The target was a bacterial DUF2288 domain-containing protein.

Target sequence: MPTTQPLEDQDALERARINQETARLPWRELQRFFAQGRVIAVAPELDLVELALRCSRDEAQTIAADLEQGRLAPVSDDQARTWLETDAEVWAVVVKPWVLVQDRA

Starting nanobody, numbered sequentially rather than by an antibody scheme: EVQLVESGGGLVQPGGSLTLSCAASGSISSIYRMAWYRQAPGKKRELVAGINAGGYIKYMDSVKGRFTISRDNAKNSVYLQMNSLRAEDTAVYYCAARTFFRYLPDYWGQGTLVTVSS

The predicted pose of the binder on its target:
């Protein structure tokens, strides 16, 4: 019997891949990406894995709302300094060319 | 600081084919998405096809099955293969780049004219 995958299965596979690539790491390890302007802060109320999925699918309209409301924004110099001074850890995942980071316990 | 240069436009008969090319230069490592837009006289500019840095592709409904977008990372170029061309495909085609998740592109090429004679 030939195997066909519904669209929901393709999203589930991509979500699982994103989840496996999401890691908690020290902020100091992201300094090169921050210096290049590639790090995006994600508000703690958002699901980082689901957001990364939407970004990987270019779901621009929903992403635009998060940007307008400040739930997505480049990491500020003040935030970066604070995270460096406190030796903070962040959750991180890559959506090329960006690194999405989230400060959650 | 991203420059986009299109080529490949021209005059073609209905049912014919063309390949558009877009070469990117400058700060290209920050490009999130490259896309083709088109604008016919008296019409709004519309997205035709886009490809993300991760390889995800979108097409407008009217071109699905006829147009194919592809990317050559070694040449920093994006291509639009247009088959089974129709008179309504006549437009200026623009290459565009988006460096962030915003809805609209940050950078645009000069445009290349595609004319499909009826």
């Amino acid at each position: 019997m030939p195997t066909t995958q519904p669209l929901e299965d393709q999203d589930a596979l991509e979500r699982a891949r994103i989840n496996q690539e999401t890691a908690r790491l020290p902020w100091r390890e992201l300094q090169r990406f921050f210096a290049q302007g590639r790090v995006i802060a994600v508000a703690p109320e958002l699901d980082l894995v689901e957001l990364a999925l939407r970004c990987s699918r270019d779901e621009a309209q929903t992403i635009a709302a998060d940007l307008e409301q400040g739930r997505l924004a480049p990491v500020s110099d003040d935030q970066a300094r604070t995270w460096l001074e406190t030796d903070a850890e962040v959750w991180a995942v890559v959506v090329k060319p960006w690194v999405l980071v989230q400060d959650r316990a | 600081e991203v420059q986009l240069v299109e080529s490949g436009g021209g005059l073609v008969q209905p049912g014919g084919s063309l390949t558009l090319s877009c070469a990117a230069s400058g700060s290209i490592s920050s490009i999130y998405r490259m896309a083709w837009y088109r604008q016919a006289p008296g019409k709004k500019r519309e997205l035709v096809a886009g490809i993300n840095a991760g390889g995800y592709i979108k097409y407008m409904d009217s071109v699905k099955g006829r147009f194919t977008i592809s990317r050559d990372n070694a040449k920093n170029s994006v291509y639009l293969q247009m088959n089974s061309l129709r008179a309504e495909d006549t437009a200026v085609y623009y290459c565009a780049a988006r460096t962030f998740f915003r809805y609209l592109p940050d950078y645009w090429g000069q445009g290349t004219l595609v004319t499909v004679s009826s």

All structures and binding outcomes here were computed predictions, and none was measured in an experiment.

## Variant 1: positions 32 and 33

In the binder's CDR1, tyrosine 32 was changed to glutamine and arginine 33 to serine. Tyr32 had rested on target Pro97 and hydrogen-bonded to the Cys55 backbone, while Arg33 had formed a salt bridge with target Asp58. The pair was inferior to the starting design by the score. No reliable binding pose emerged, and losing either the ring or the charge could have been responsible.

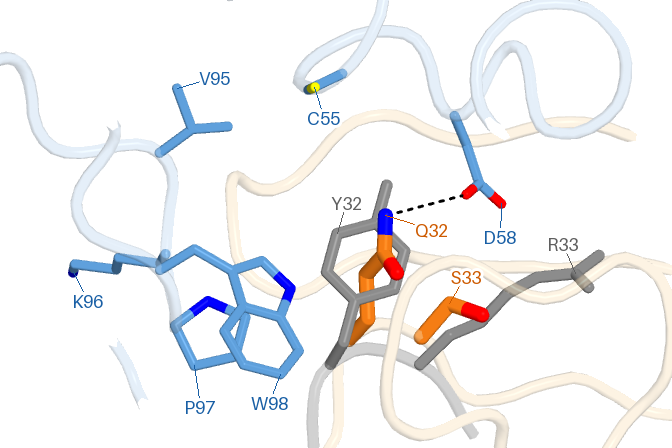
Tyrosine 32 to glutamine and arginine 33 to serine, with old side chains gray, new ones orange, and target residues including Cys55, Asp58 and Pro97 blue. Each close-up shows one of several predicted models, with close polar atoms joined by dashes; the text counts only contacts that most of the models share.

## Variant 2: position 30

Binder serine 30, which only grazed target Pro97 and Trp98, was changed to arginine. The calculation was essentially indifferent, so the starting design stayed. Arg30 lay against target Trp98 and binder Tyr56 reached target Ser56, but binder Ser29 lost a backbone hydrogen bond to target Arg38, perhaps cancelling the gains.

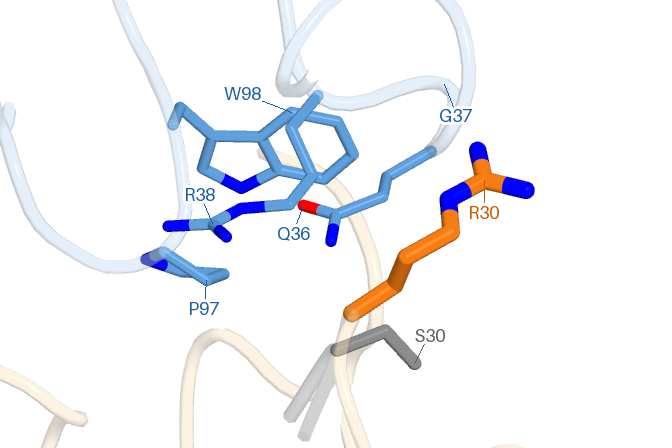
Serine 30 to arginine, near target Arg38, Pro97 and Trp98.

## Variant 3: position 100

In CDR3, phenylalanine 100 was changed to isoleucine. Its ring had sat against target Ile40, Leu67 and Trp98. The change was strongly disfavored by the calculation, and the binder could not be placed with confidence. Since isoleucine is also hydrophobic, this patch probably needed the ring's reach or flat shape.

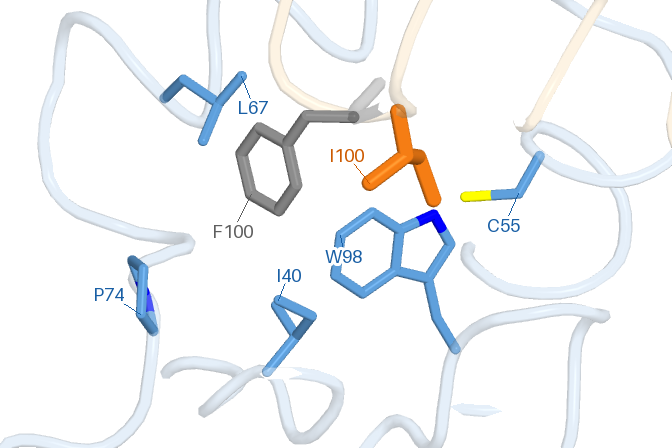
Phenylalanine 100 to isoleucine, near target Ile40, Leu67 and Trp98.

## Variant 4: positions 30, 53 and 56

This variant changed serine 30 to glycine, alanine 53 to serine and tyrosine 56 to arginine. Ser30 had made little contact, whereas Ala53 and Tyr56, in CDR2, had leaned on target Lys96 and Arg57 respectively. It was far inferior by the score and gave no dependable pose. Repulsion between the new arginine and target Arg57 was one possible cause.

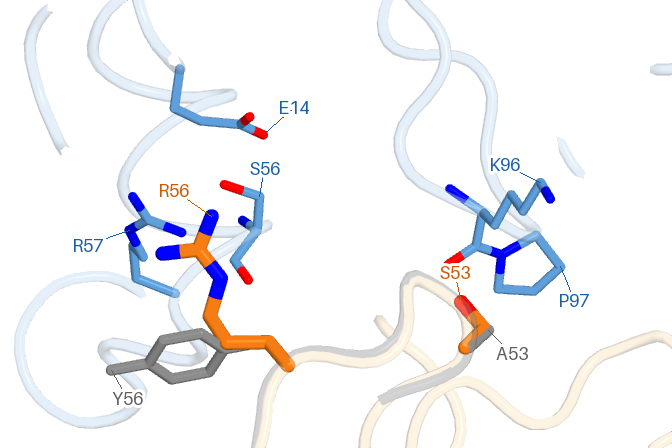
Alanine 53 to serine and tyrosine 56 to arginine, overlaid on the earlier pose near target Arg57 and Lys96.

## Variant 5: position 102

Arginine 102, a CDR3 residue that just brushed target Leu67, was changed to glycine. This was computed to be favorable and became the best design so far. Gly102 made only glancing contact with the target helix at Ala60, Ile63, Ala64 and Leu67, and binder Tyr103 lost its packing against target Gln61. The contacts did not explain the gain, though removing a long, charged side chain may have eased the loop's fit against a nonpolar surface.

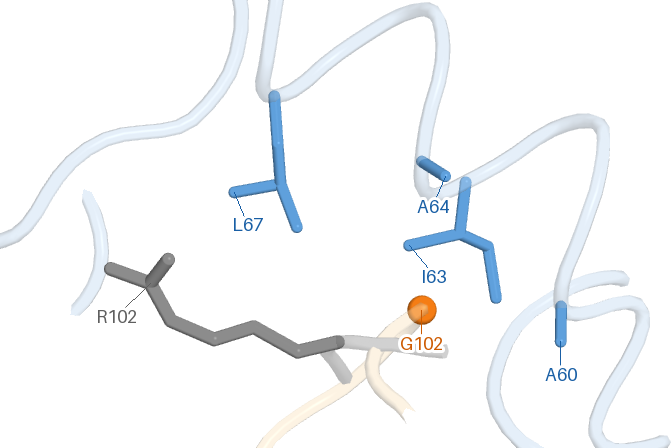
Arginine 102 to glycine, near target Ala60, Ile63, Ala64 and Leu67.

## Variant 6: position 53

Binder alanine 53, lying against target Lys96, was changed to aspartate. This was expected to reduce affinity sharply, and no trustworthy pose remained. Despite the nearby positive charge, the site may have lacked the room or water access that a carboxylate needs.

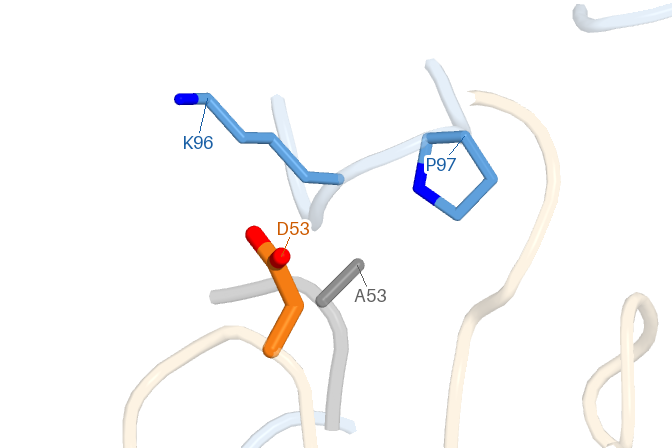
Alanine 53 to aspartate, beside target Lys96 and Pro97.

## Variant 7: positions 53 and 101

Alanine 53 was changed to glutamine and phenylalanine 101 to methionine. Ala53 had touched target Lys96, and Phe101 had nestled among target Cys55, Ile63, Val95, Trp98 and Leu100. The calculation strongly disfavored the pair, leaving the pose uncertain. Crowding at 53 or replacing a rigid ring with a flexible chain could each have hurt.

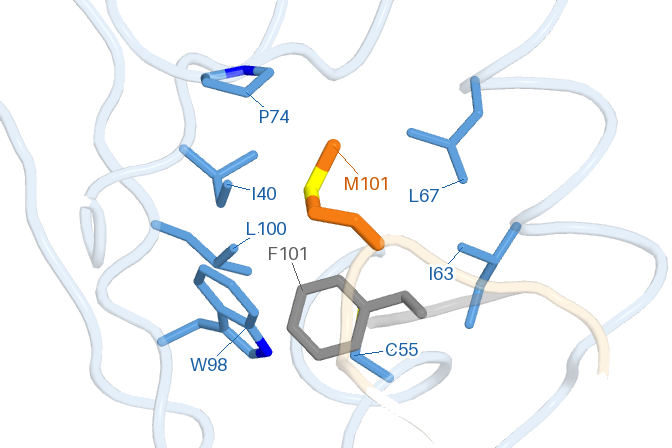
Phenylalanine 101 to methionine, overlaid on the earlier pose near target Cys55, Trp98 and Leu100.

## Variant 8: positions 54 and 103

Glycine 54 was changed to tryptophan and tyrosine 103 to threonine. Gly54 had only skimmed target Lys96, and Tyr103 had no consistent partner in this design. The result was computed to be highly unfavorable, without a settled pose. Lost contacts explained little, but tryptophan's bulk or altered loop shapes might have mattered.

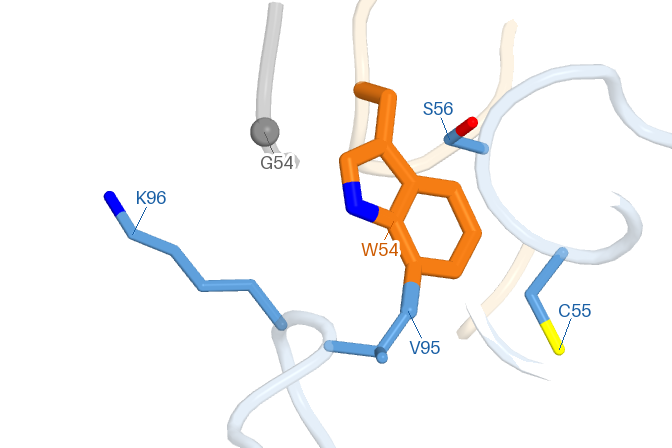
Glycine 54 to tryptophan, near target Cys55, Ser56 and Lys96.

## Variant 9: position 30

Serine 30 to arginine was tried again, now alongside Gly102. The serine had lightly touched target Arg38, Pro97 and Trp98. This variant was superior by the score and was carried forward. Arg30 packed against target Arg38 and Trp98, and binder Tyr32 gained packing with target Asp58 and a hydrogen bond to its backbone, although binder Ser29 again lost its backbone bond. Arginine's long chain and flat tip suit an aromatic neighbor, but the benefit apparently depended on the rest of the interface.

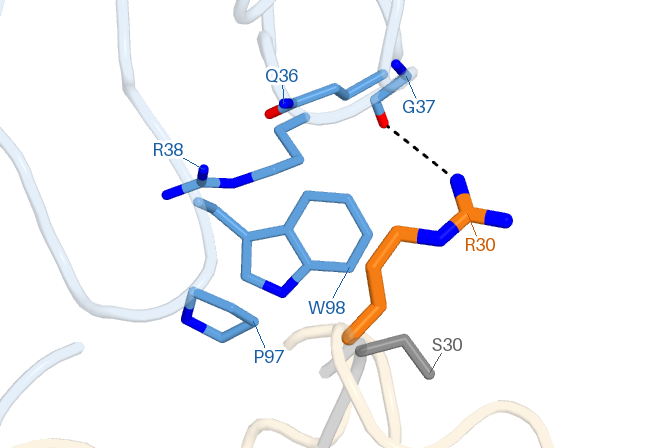
Serine 30 to arginine, beside target Gly37, Arg38 and Trp98.

## Variant 10: positions 32, 56 and 100

The changes were tyrosine 32 to arginine, tyrosine 56 to threonine and phenylalanine 100 to asparagine. Tyr32 had contacted target Cys55, Asp58 and Pro97, Tyr56 had met target Arg57, and Phe100 had covered target Ile40, Leu67, Leu72 and Trp98. The combination was far inferior by the score, with no credible pose. A polar amide on the hydrophobic patch was a likely liability, though three rings vanished together.

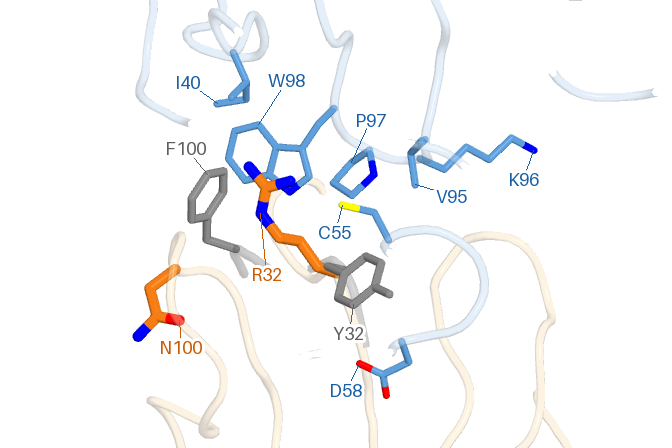
Tyrosine 32 to arginine and phenylalanine 100 to asparagine, overlaid on the earlier pose near target Ile40, Asp58, Pro97 and Trp98.

## Variant 11: positions 56 and 101

Tyrosine 56 was changed to isoleucine and phenylalanine 101 to leucine. The first had rested on target Arg57, the second on target Cys55, Val95, Trp98 and Leu100. Together they were expected to reduce affinity greatly, and the binder's placement was unresolved. Branched side chains seemed a poor substitute for at least one of these rings.

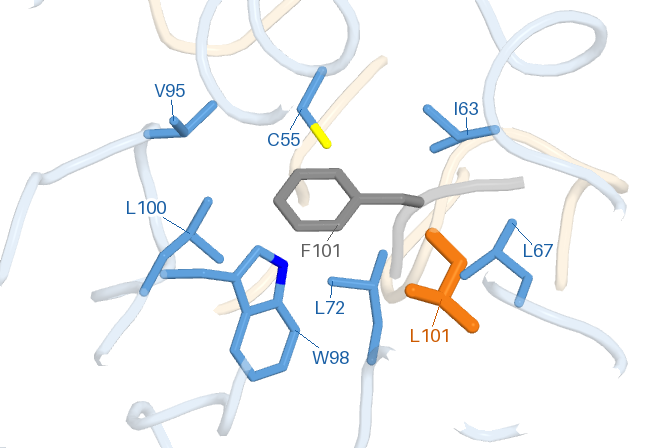
Phenylalanine 101 to leucine, overlaid on the earlier pose near target Cys55, Val95, Trp98 and Leu100.

## Variant 12: positions 101 and 102

Phenylalanine 101 to leucine was paired with glycine 102 to arginine. Phe101 had filled the same pocket, while Gly102 had grazed target Asp58, Ala60 and Leu67. The calculation heavily disfavored this variant. Leu101 kept only target Cys55 and Trp98, and Arg102 hardly met target Leu67. Binder Thr99 lost its backbone hydrogen bond to target Trp98, and binder Arg30 left target Arg38, suggesting a less well seated binder.

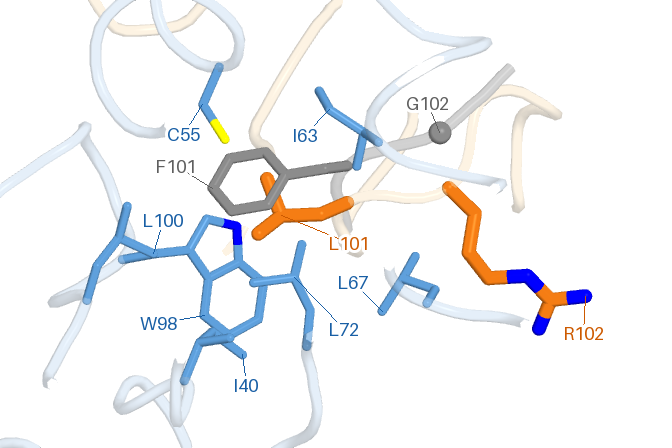
Phenylalanine 101 to leucine and glycine 102 to arginine, near target Cys55, Leu67 and Trp98.

## Variant 13: position 101

Phenylalanine 101, in its pocket of target Cys55, Val95, Trp98 and Leu100, was changed to leucine alone. This too was far inferior by the score. Leucine missed target Val95 and Leu100, the same binder Thr99 and Arg30 contacts disappeared, and binder Lys58 stopped packing against target Asp58. This change was therefore enough for a large penalty, probably because it underfilled the pocket.

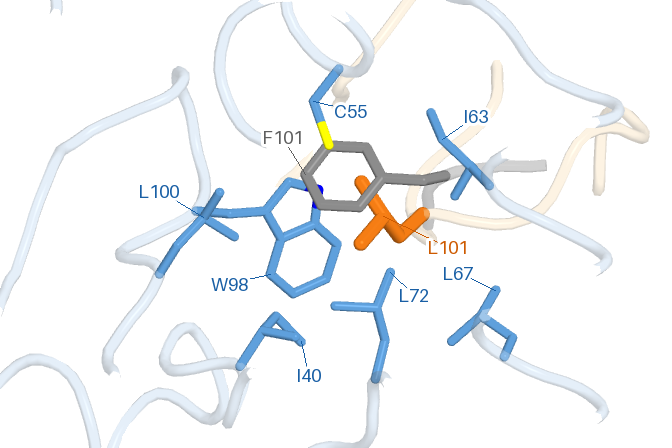
Phenylalanine 101 to leucine, near target Cys55, Trp98 and Leu100.

## Variant 14: position 53

Alanine 53, the binder's contact with target Lys96, was changed to asparagine. The change was computed to be very unfavorable. Asn53 still touched that lysine and binder Phe101 gained target Ile63, but binder Arg30 lost target Arg38, and binder Tyr32 lost both interactions with target Asp58. The larger side chain may have nudged CDR1 out of position.

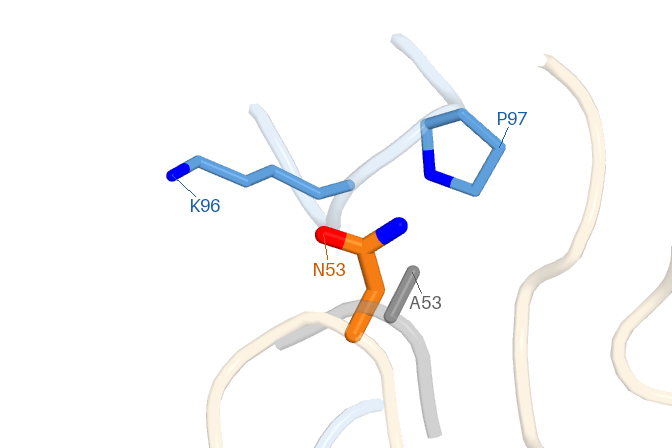
Alanine 53 to asparagine, beside target Lys96 and Pro97.

## Variant 15: position 53

The same alanine 53, next to target Lys96, was changed to tryptophan. It was strongly disfavored by the calculation. Trp53 kept the lysine contact and binder Phe101 again reached target Ile63, while binder Tyr32 parted from target Asp58 and binder Arg30 from target Trp98. With charged, polar and aromatic replacements all penalized, size looked like the common problem.

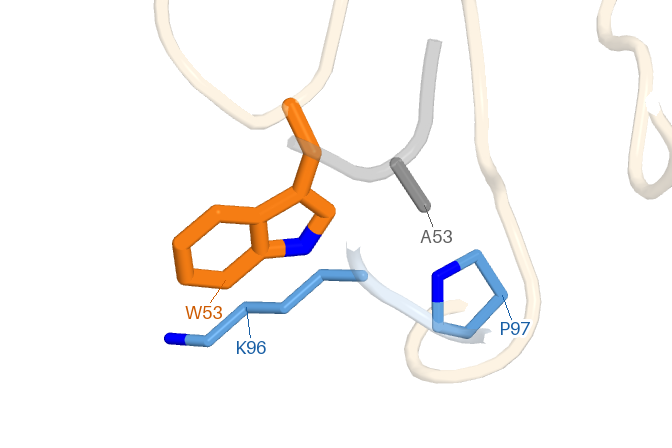
Alanine 53 to tryptophan, beside target Lys96 and Pro97.

## Variant 16: positions 33 and 99

Arginine 33 was changed to lysine and threonine 99 to isoleucine. Arg33 had paired with target Asp58, and Thr99 had made a backbone hydrogen bond to target Trp98. The variant was expected to enhance affinity and became the best design so far. Lys33 preserved the salt bridge, while Ile99 kept the hydrogen bond and added packing against the tryptophan. That nonpolar contact was a plausible reason, although neither change was tested alone.

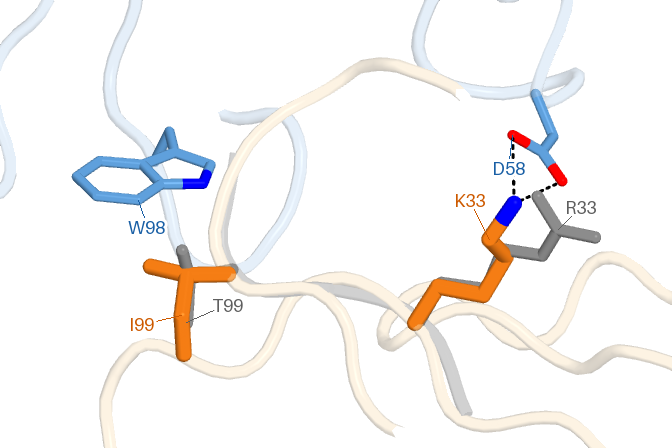
Arginine 33 to lysine and threonine 99 to isoleucine, with target Asp58 and Trp98.

## Variant 17: position 32

Binder tyrosine 32, which lay on target Pro97 and hydrogen-bonded to the Cys55 backbone, was changed to phenylalanine. It was about level by the score and was not kept. The ring stayed on the proline, binder Lys58 gained a hydrogen bond to the target Arg57 backbone, and binder Arg98 gained a salt bridge to target Asp58. The hydroxyl's bond seemed dispensable or compensated.

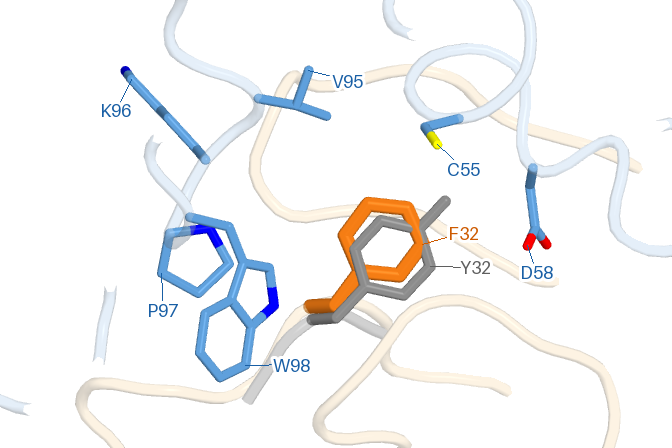
Tyrosine 32 to phenylalanine, near target Cys55, Asp58 and Pro97.

## Variant 18: positions 32, 33 and 52

Tyrosine 32 to phenylalanine was combined with lysine 33 to arginine and asparagine 52 to threonine. Tyr32 had contacted target Cys55 and Pro97, Lys33 had paired with target Asp58, and Asn52 had hydrogen-bonded to the target Ser56 backbone. The calculation favored this variant, and all three changes were carried forward.

Phe32 packed against target Asp58 and Pro97, Arg33 held the salt bridge, and Thr52 made only faint contact. Binder Lys58 and Arg98 gained the same bonds as in variant 17. Because phenylalanine alone was neutral, the gain probably required at least one of the other changes, perhaps through a better fit around the aspartate.

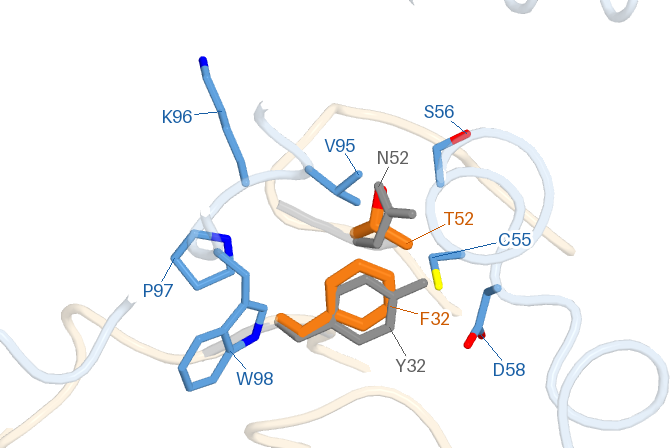
Tyrosine 32 to phenylalanine and asparagine 52 to threonine, near target Ser56, Asp58 and Pro97.

## Variant 19: positions 53, 58 and 103

In the binder, alanine 53 was changed to tyrosine, lysine 58 to asparagine and tyrosine 103 to methionine. Ala53 had touched target Lys96, Lys58 had hydrogen-bonded to the backbone of target Arg57 and Asp58, and Tyr103 had rested on target Ala60 and Gln61. The variant was inferior by the score. Tyr53 touched target Lys96 and Pro97 and Met103 kept both helix contacts, but Asn58 had no lasting partner. The lost hydrogen bonds or the bulk at 53 could have accounted for the decline.

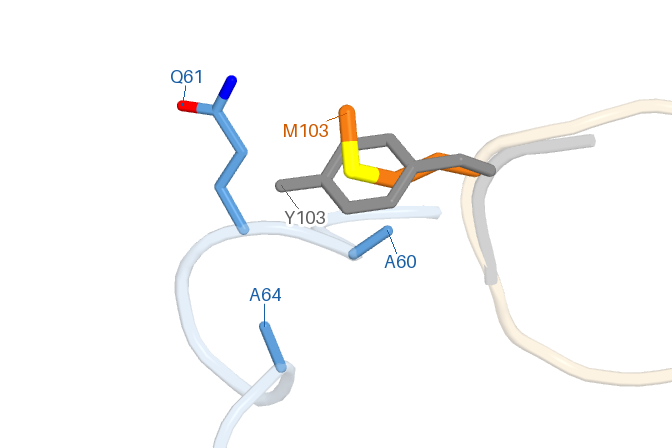
Tyrosine 103 to methionine, near target Ala60, Gln61 and Ala64.

## The overall best design

Variant 18 was the best overall and was far superior to the start by the score. It differed from the start by Arg30, Phe32, Thr52, Ile99 and Gly102.

Its sequence: EVQLVESGGGLVQPGGSLTLSCAASGSISRIFRMAWYRQAPGKKRELVAGITAGGYIKYMDSVKGRFTISRDNAKNSVYLQMNSLRAEDTAVYYCAARIFFGYLPDYWGQGTLVTVSS

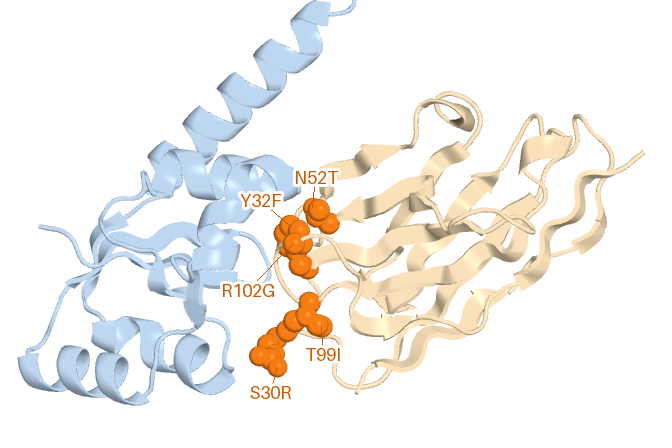
The whole final complex, with the target pale blue, the binder pale orange and side chains that differ from the start as orange spheres.

Against this target, the predictions favored phenylalanines at binder positions 100 and 101, covering the hydrophobic surface around target Trp98. Binder Arg30 and Ile99 added packing against that tryptophan. Around target Asp58, the favored design offered positive side chains at binder positions 33, 58 and 98, with an aromatic ring at 32 over target Pro97 and Tyr56 against target Arg57. Small residues were preferred at binder positions 53 and 102, namely alanine and glycine.

The clearest things to avoid in the binder, by these predictions, were branched aliphatic replacements for either CDR3 phenylalanine, side chains larger than alanine at 53, and arginine at 102. Removing the charge at 33 or 58, replacing Tyr56 and enlarging Gly54 were also suspect, but were tested only alongside other changes.